Exploring a nanobody interface with 6-phosphogluconolactonase

The target is 6-phosphogluconolactonase from Ferrovum, an enzyme of the pentose phosphate pathway. The site is a patch of helices and loops that mixes charged and nonpolar side chains.

Target sequence: MQTFLWKDHGRVYLYPDSESLALGATEHLVQILRRGLAQAPRFHWVLAGGKTPAACYRQMAREVLDWQRLDLSLGDERCLPVDHPERNDTLIRNTLLQAEGPRSARFEPMRAEWGAEVGSAHHAQVLETLGGIDLVLLGMGEDGHTASLFPGHASLLSQAPVVPEYSAPKPPPERISLGLTLLQQARRRVFLVTGGSKRAILQALDQGQRFPVGQVGAGDWFVDQDAWFETQ

Starting nanobody: QVQLQESGGGSVQAGGSLRLSCVASGSISSLDPYDWYRQAPGKQRELVAGIASTGLTAYGDFVKGRFTISRDNAKNTVYLQMDSLKPEDTAVYYCAAESFGRRGTSTYYWGHGTQVTVSS

Here is the predicted structure of the unmutated complex.
Amino acid sequence: MQTFLWKDHGRVYLYPDSESLALGATEHLVQILRRGLAQAPRFHWVLAGGKTPAACYRQMAREVLDWQRLDLSLGDERCLPVDHPERNDTLIRNTLLQAEGPRSARFEPMRAEWGAEVGSAHHAQVLETLGGIDLVLLGMGEDGHTASLFPGHASLLSQAPVVPEYSAPKPPPERISLGLTLLQQARRRVFLVTGGSKRAILQALDQGQRFPVGQVGAGDWFVDQDAWFETQ
Amino acid sequence: QVQLQESGGGSVQAGGSLRLSCVASGSISSLDPYDWYRQAPGKQRELVAGIASTGLTAYGDFVKGRFTISRDNAKNTVYLQMDSLKPEDTAVYYCAAESFGRRGTSTYYWGHGTQVTVSS
Repeated sequence: MQTFLWKDHGRVYLYPDSESLALGATEHLVQILRRGLAQAPRFHWVLAGGKTPAACYRQMAREVLDWQRLDLSLGDERCLPVDHPERNDTLIRNTLLQAEGPRSARFEPMRAEWGAEVGSAHHAQVLETLGGIDLVLLGMGEDGHTASLFPGHASLLSQAPVVPEYSAPKPPPERISLGLTLLQQARRRVFLVTGGSKRAILQALDQGQRFPVGQVGAGDWFVDQDAWFETQ
Repeated sequence: QVQLQESGGGSVQAGGSLRLSCVASGSISSLDPYDWYRQAPGKQRELVAGIASTGLTAYGDFVKGRFTISRDNAKNTVYLQMDSLKPEDTAVYYCAAESFGRRGTSTYYWGHGTQVTVSS
């Protein structure tokens, strides 16, 4: 693992492959959680879907933590019926929440079955019952999107904490996403980015091009060598 | 302990109306939101309507403005007004509610259901 500062994007943790990245990111996330719980009675962690986060959740599920003091929520959700296999909350239930410890956490999924508009309004109200975001885990798409905030979409212009999406480029088209403003207010942002298909976007970010993943602010970037645009 | 009790089901002809009621009792202070679901034989449960304590409402696509969900917080009762009923609306209708903070893992409560039958 190599580490360095990446301009105004934050600190990079570069791994040889996605497997070692998942192990290192798990260790980093556990340290963030433990330090946060040492400083406050509760900790609000926003989770992501995807393969790399899922690998982290399986490993973290075994960790001895004060899980009952964690408030867990999602960065985005697919507007599909409850229990649909493509929902992000289904992923969380099948990974992190398979262990007894994590099941003691407060988990607030998005009501995406109510549709993008009403579900977004409802989740904004749910967030008022939680503390500010202490940690958000984020991915990055091949178009530079993060959560369900897509380049060129109207949701990027909203200042609402939770925004609807109607035209996601991959099915389903309807999503609920945390808004750009709320993601910018998170105390810590951790990005997990793997694979060669992400190389062009990371290089474009380095060259100063604007994408939603950059607009959310600086954070800790966990990247594998396939995704990173410079040979180390 | 939470109990949800549905009432108001029955048989009607197509084009008719029914009003379903769901009375919540027990340790209900943390319950929000409430939903109506339905299940026809051989099909999965599907969302009919939902209502939050804030007044936000949601409806399944098939409702097409025919049904209206409402709540009376003083009576701990949620209603489903069903108008312009079709034979396709024949199903068991369930009231459901969720405790804050545990939606997908432990505390989603279901009523026993009430049969709605719409004849052509």

Numbering is sequential along each chain and follows no antibody scheme. At the start, the binder's CDR1 loop faces target Arg111 and Trp114, CDR2 lies along the target helix from Trp114 to Gln125, and CDR3 reaches target Arg93, Phe107 and Arg111.

Every structure and outcome here comes from computation, with nothing measured at the bench. Each variant makes one replacement in the baseline, the best design so far.

What happens on changing Gly104 to Thr in CDR3, where the glycine backbone hydrogen bonds to target Arg93?

Prediction: The variant ranks better and becomes the baseline. Threonine rests against target Arg103, while the bond to Arg93 and a backbone bond between binder Gly101 and target Phe107 disappear. The added side chain may favor a different seating of the loop.

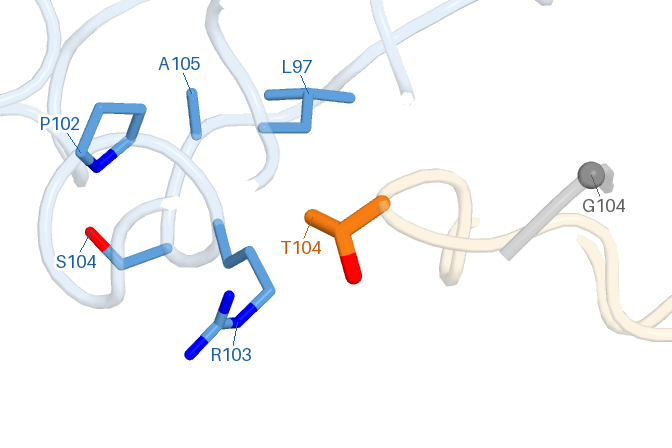
Gly104 to Thr near target Leu97, Arg103 and Ala105, with the old residue in gray, the new one in orange and target residues in blue. Each close-up shows one of several predicted models, with close polar atoms joined by dashes; the discussion ignores those that don't recur across predictions.

What about Leu56 to Asp in CDR2, where leucine lies against target Ala121 and His122?

Prediction: Modelled affinity falls sharply, and the baseline stays. The nanobody can no longer be placed reliably, probably because burying a charge at this nonpolar contact is costly.

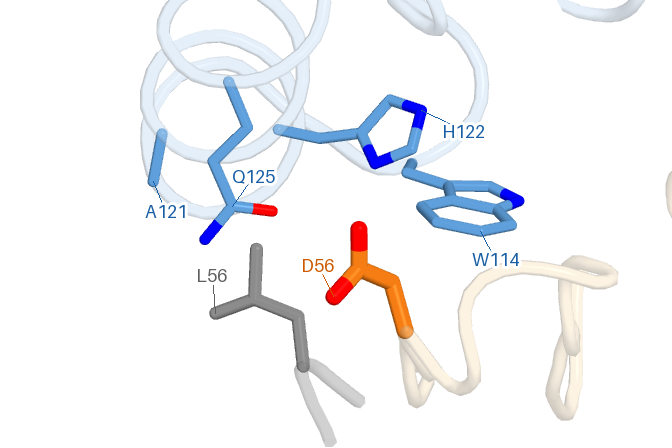
Leu56 to Asp beside target Trp114, Ala121, His122 and Gln125.

The binder's own Arg103, in CDR3, forms a salt bridge with target Glu108 and touches Pro109. How does Arg103 to Tyr fare?

Prediction: It ranks worse and is dropped. Tyrosine meets target Arg42 instead, binder Thr104 loses its contact, and binder Asp35 sits near the like charge of target Glu113. Losing the salt bridge may let the binder shift.

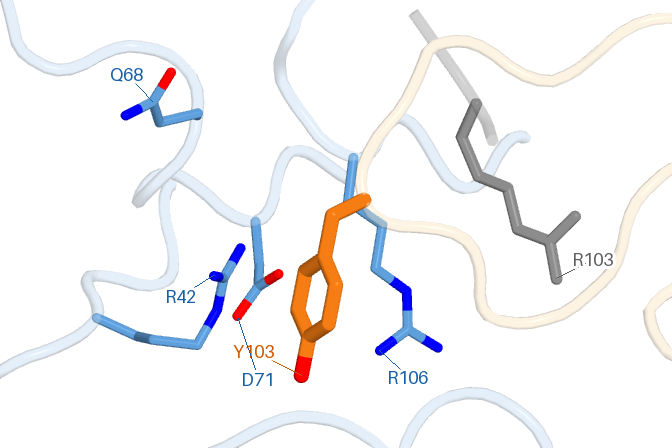
Binder Arg103 to Tyr, with target Arg42, Gln68, Asp71 and Arg106.

Glu98 in CDR3 makes a salt bridge with target Arg111. What does shortening it, Glu98 to Asp, do?

Prediction: This replacement is predicted to strengthen binding and is kept. Aspartate retains the bridge and also nestles against Arg111, suggesting that the shorter acid fits more snugly.

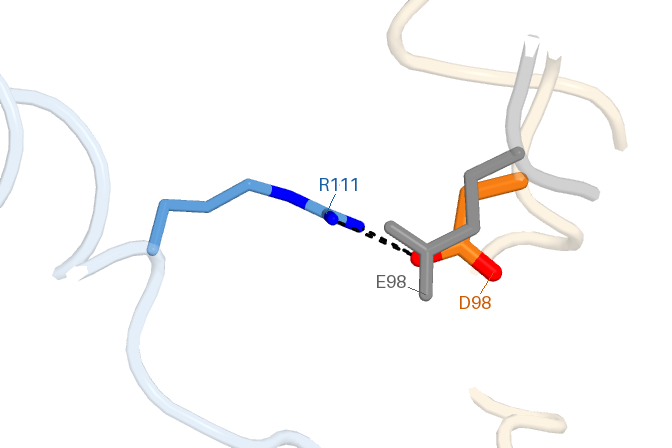
Glu98 to Asp next to target Arg111.

The backbone of CDR3's Gly101 now hydrogen bonds to target Glu108. What follows from Gly101 to Pro?

Prediction: Computed affinity falls, so glycine stays. Proline touches target Arg106, but the hydrogen bond is gone. Its ring restricts the backbone and may exclude a shape that glycine allows.

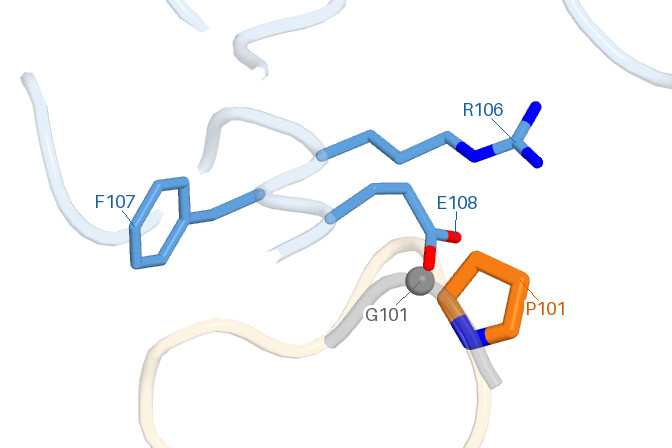
Gly101 to Pro alongside target Arg106, Phe107 and Glu108.

Arg102 in CDR3 only grazes target Ala105 and Phe107. Does reversing its charge, Arg102 to Glu, matter?

Prediction: The replacement is predicted to impair binding and is set aside. Glutamate finds no lasting partner, and binder Leu56 loses a contact with target Val118. An acid may be less welcome on a loop near target Glu108, though no direct repulsion appears.

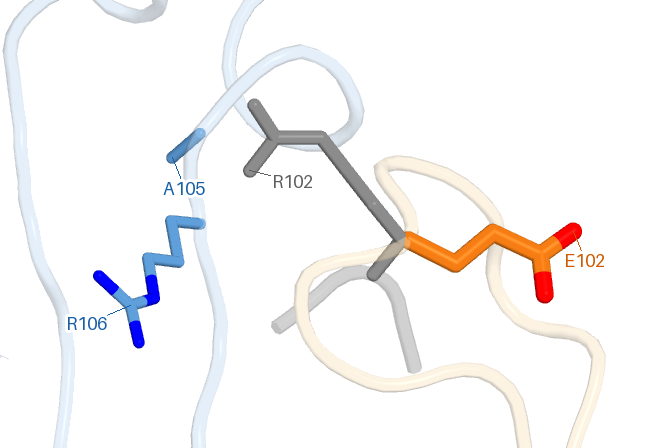
Arg102 to Glu near target Ala105 and Arg106.

In the current baseline, binder Arg103 just brushes target Arg93 and Phe107. What comes of Arg103 to Trp?

Prediction: This variant ranks worse, leaving the baseline unchanged. Tryptophan only skims target Ala105 and Phe107, so the large ring seems to gain too little contact to make up for the arginine.

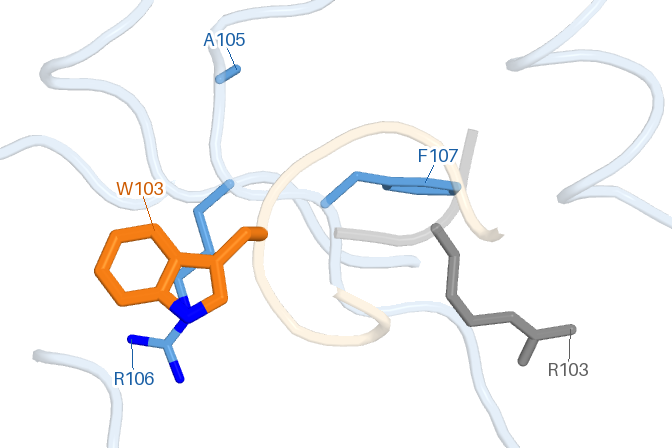
Binder Arg103 to Trp, with target Ala105, Arg106 and Phe107.

And what of Arg103 to Ile, starting from those same light contacts?

Prediction: Modelled affinity is about level, and arginine stays. Isoleucine settles against target Val82, Pro109 and Arg111. That packing may offset what arginine offers, so a positive charge here does not appear essential.

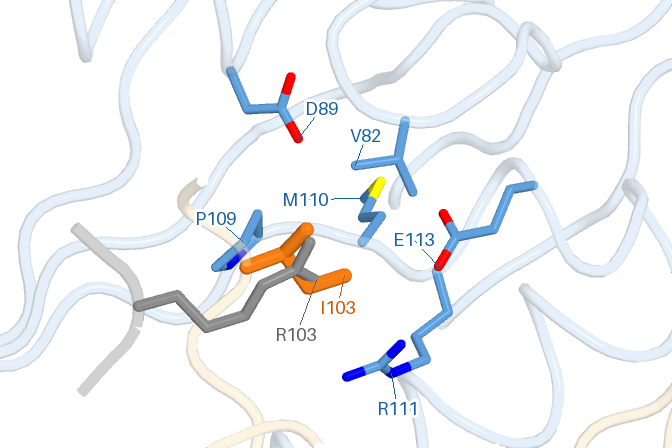
Binder Arg103 to Ile among target residues including Val82, Pro109 and Arg111.

Asp35 in CDR1 hydrogen bonds to target Trp114. How does the design respond to Asp35 to Tyr?

Prediction: Binding is predicted to weaken greatly, and the variant is discarded. No dependable bound arrangement emerges. The bulky ring probably cannot fit where the small acid sits, beside target Trp114 and Arg111.

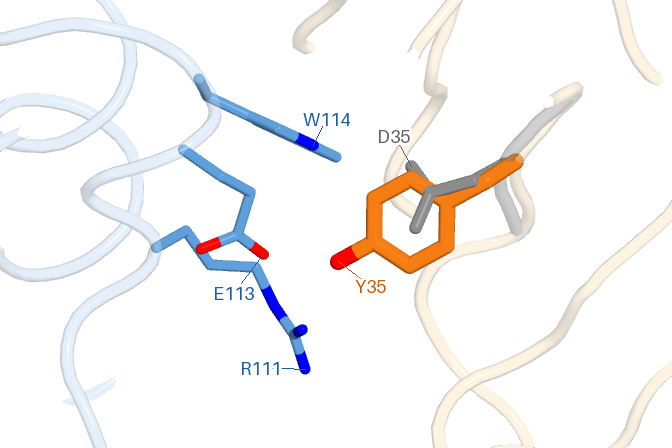
Asp35 to Tyr overlaid on the baseline's pose, with target Arg111, Glu113 and Trp114.

Phe100 in CDR3 leans on target Arg106 and Thr129. What is the effect of Phe100 to Gln?

Prediction: Computed affinity rises, making this the new baseline. Glutamine makes only glancing contact with target Phe107. Elsewhere, the binder's framework Leu47 gains contact with target Glu113, while binder Leu56 loses target Val118. The binder may have resettled, but the contacts do not clearly explain the gain.

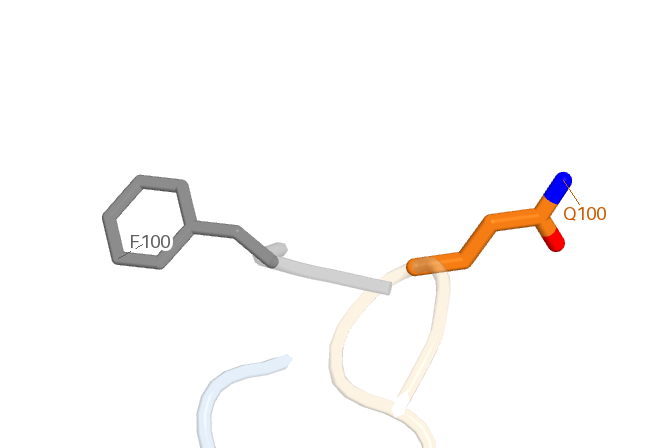
Phe100 to Gln, with no target residue near enough to be drawn.

Thr54 in CDR2 both touches target Gln125 and hydrogen bonds to it. Where does Thr54 to Ile lead?

Prediction: The variant ranks worse and is not kept. Isoleucine preserves the contact with Gln125 but loses the hydrogen bond, which suggests that threonine's hydroxyl matters.

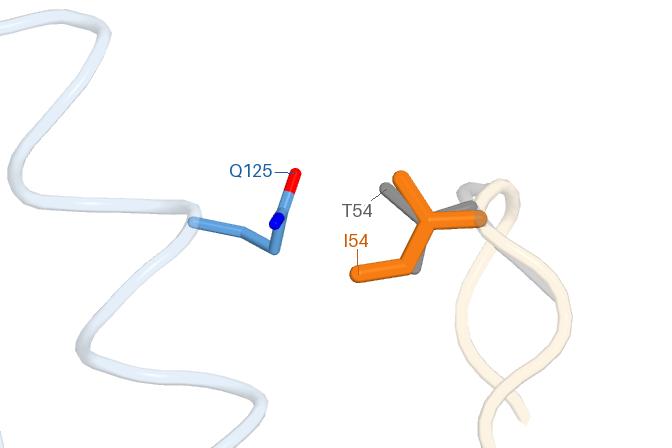
Thr54 to Ile beside target Gln125.

How does Thr54 to Leu compare with the baseline at that same Gln125 contact?

Prediction: It ranks far worse, so threonine remains. Leucine also touches Gln125 without bonding to it, and binder Leu47 parts from target Glu113. Its different branching may add a poor fit to the loss of the hydroxyl.

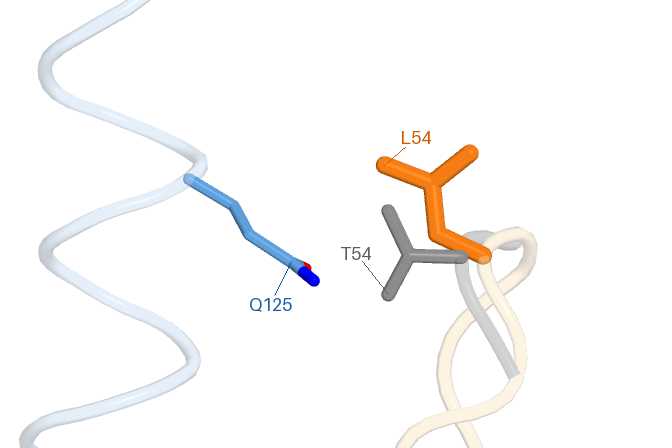
Thr54 to Leu beside target Gln125.

Ala58 in CDR2 sits against target Trp114 and Val118. What does a larger nonpolar side chain, Ala58 to Leu, bring?

Prediction: Expected affinity drops steeply, and alanine is retained. The binder's position becomes uncertain, most likely because there is little room here beyond a methyl group.

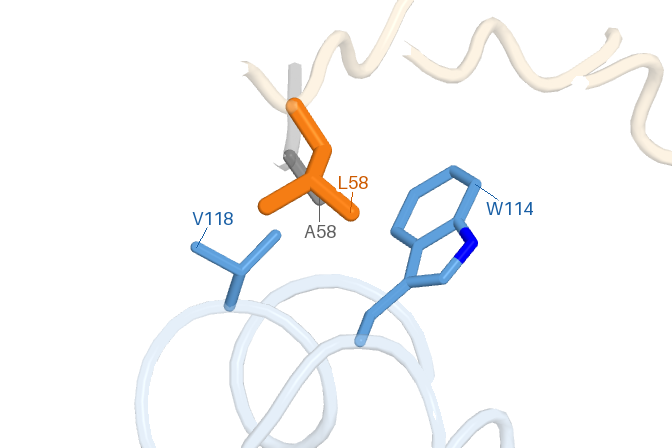
Ala58 to Leu, with target Trp114 and Val118.

Binder Leu56 now contacts target Ala121, His122 and Gln125. What happens with Leu56 to Pro?

Prediction: The replacement is predicted to impair binding severely and is dropped. Proline makes only faint contact with target Trp114, Val118 and Gln125, and binder Thr54 loses its packing against Gln125. As with aspartate, the likely problem is the loss of leucine's nonpolar reach, and proline may also distort CDR2.

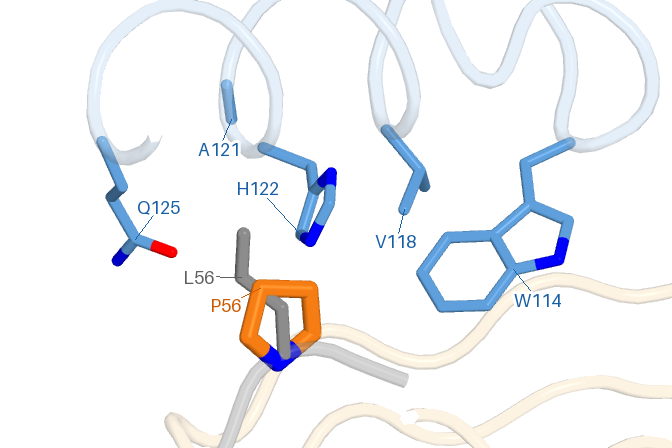
Leu56 to Pro facing target Trp114, Val118, Ala121, His122 and Gln125.

Ser106 in CDR3 has no consistent contact with the target. Does Ser106 to Gly make a difference?

Prediction: It is predicted to improve binding and joins the baseline. Glycine lightly brushes target Asp83 and Arg93, while binder Gln100 gains contact with target Arg106 and binder Arg103 with target Glu108. Extra backbone freedom may help these neighbors settle.

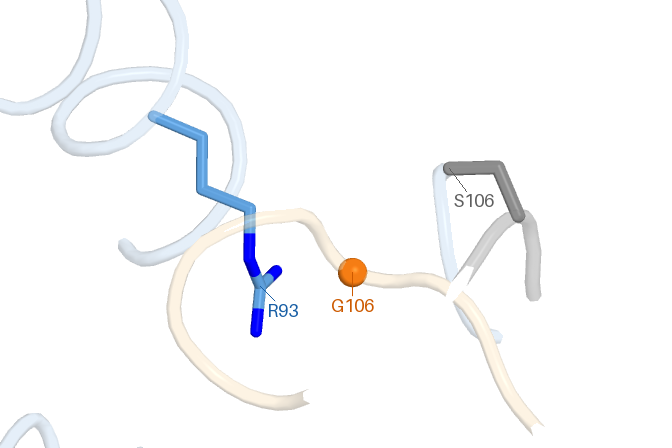
Binder Ser106 to Gly near target Arg93.

The best design overall carries Glu98 to Asp, Phe100 to Gln, Gly104 to Thr and Ser106 to Gly, all in CDR3. It ranks far better than the start, and its interface is predicted with confidence.

Final nanobody: QVQLQESGGGSVQAGGSLRLSCVASGSISSLDPYDWYRQAPGKQRELVAGIASTGLTAYGDFVKGRFTISRDNAKNTVYLQMDSLKPEDTAVYYCAADSQGRRTTGTYYWGHGTQVTVSS

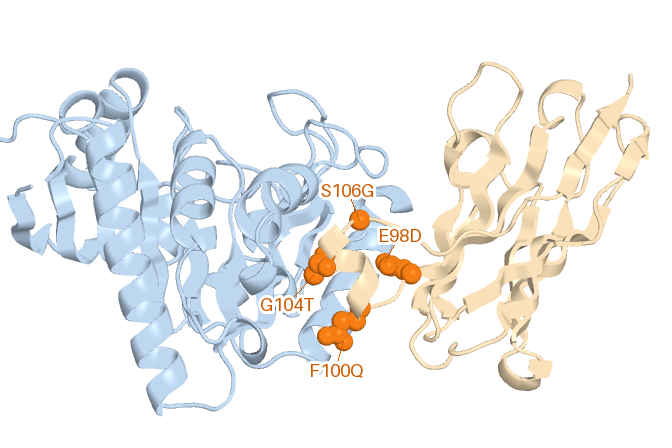
The whole final complex, with the target in pale blue, the binder in pale orange and side chains that differ from the start as orange spheres.

What does this target want from a binder? The predictions favor a close fit along its helix. Binder Pro33, Ala52 and Ala58 set small side chains against target Trp114, Leu56 supplies nonpolar reach to target Ala121 and His122, and Thr54 hydrogen bonds to target Gln125. They also favor short acids at binder positions 35 and 98, both paired with target Arg111, with Asp35 bonding to Trp114 as well. Binder Leu47 adds contact with target Glu113, and binder Tyr108 hydrogen bonds to target Arg111 and Glu113, though no variant tests either.

The rest of CDR3 allows more change. There the predictions favor glutamine at 100, threonine at 104, glycine at 101 and 106, and arginine at 102. At 103, arginine pairs with target Glu108, although isoleucine ranks about level in an earlier baseline. They disfavor proline at 101, glutamate at 102 and aromatic rings at 103. The heaviest predicted penalties lie in CDR1 and CDR2, so the main things to avoid are bulk at 35 or 58, an acid or proline at 56, and a larger, purely nonpolar side chain at 54.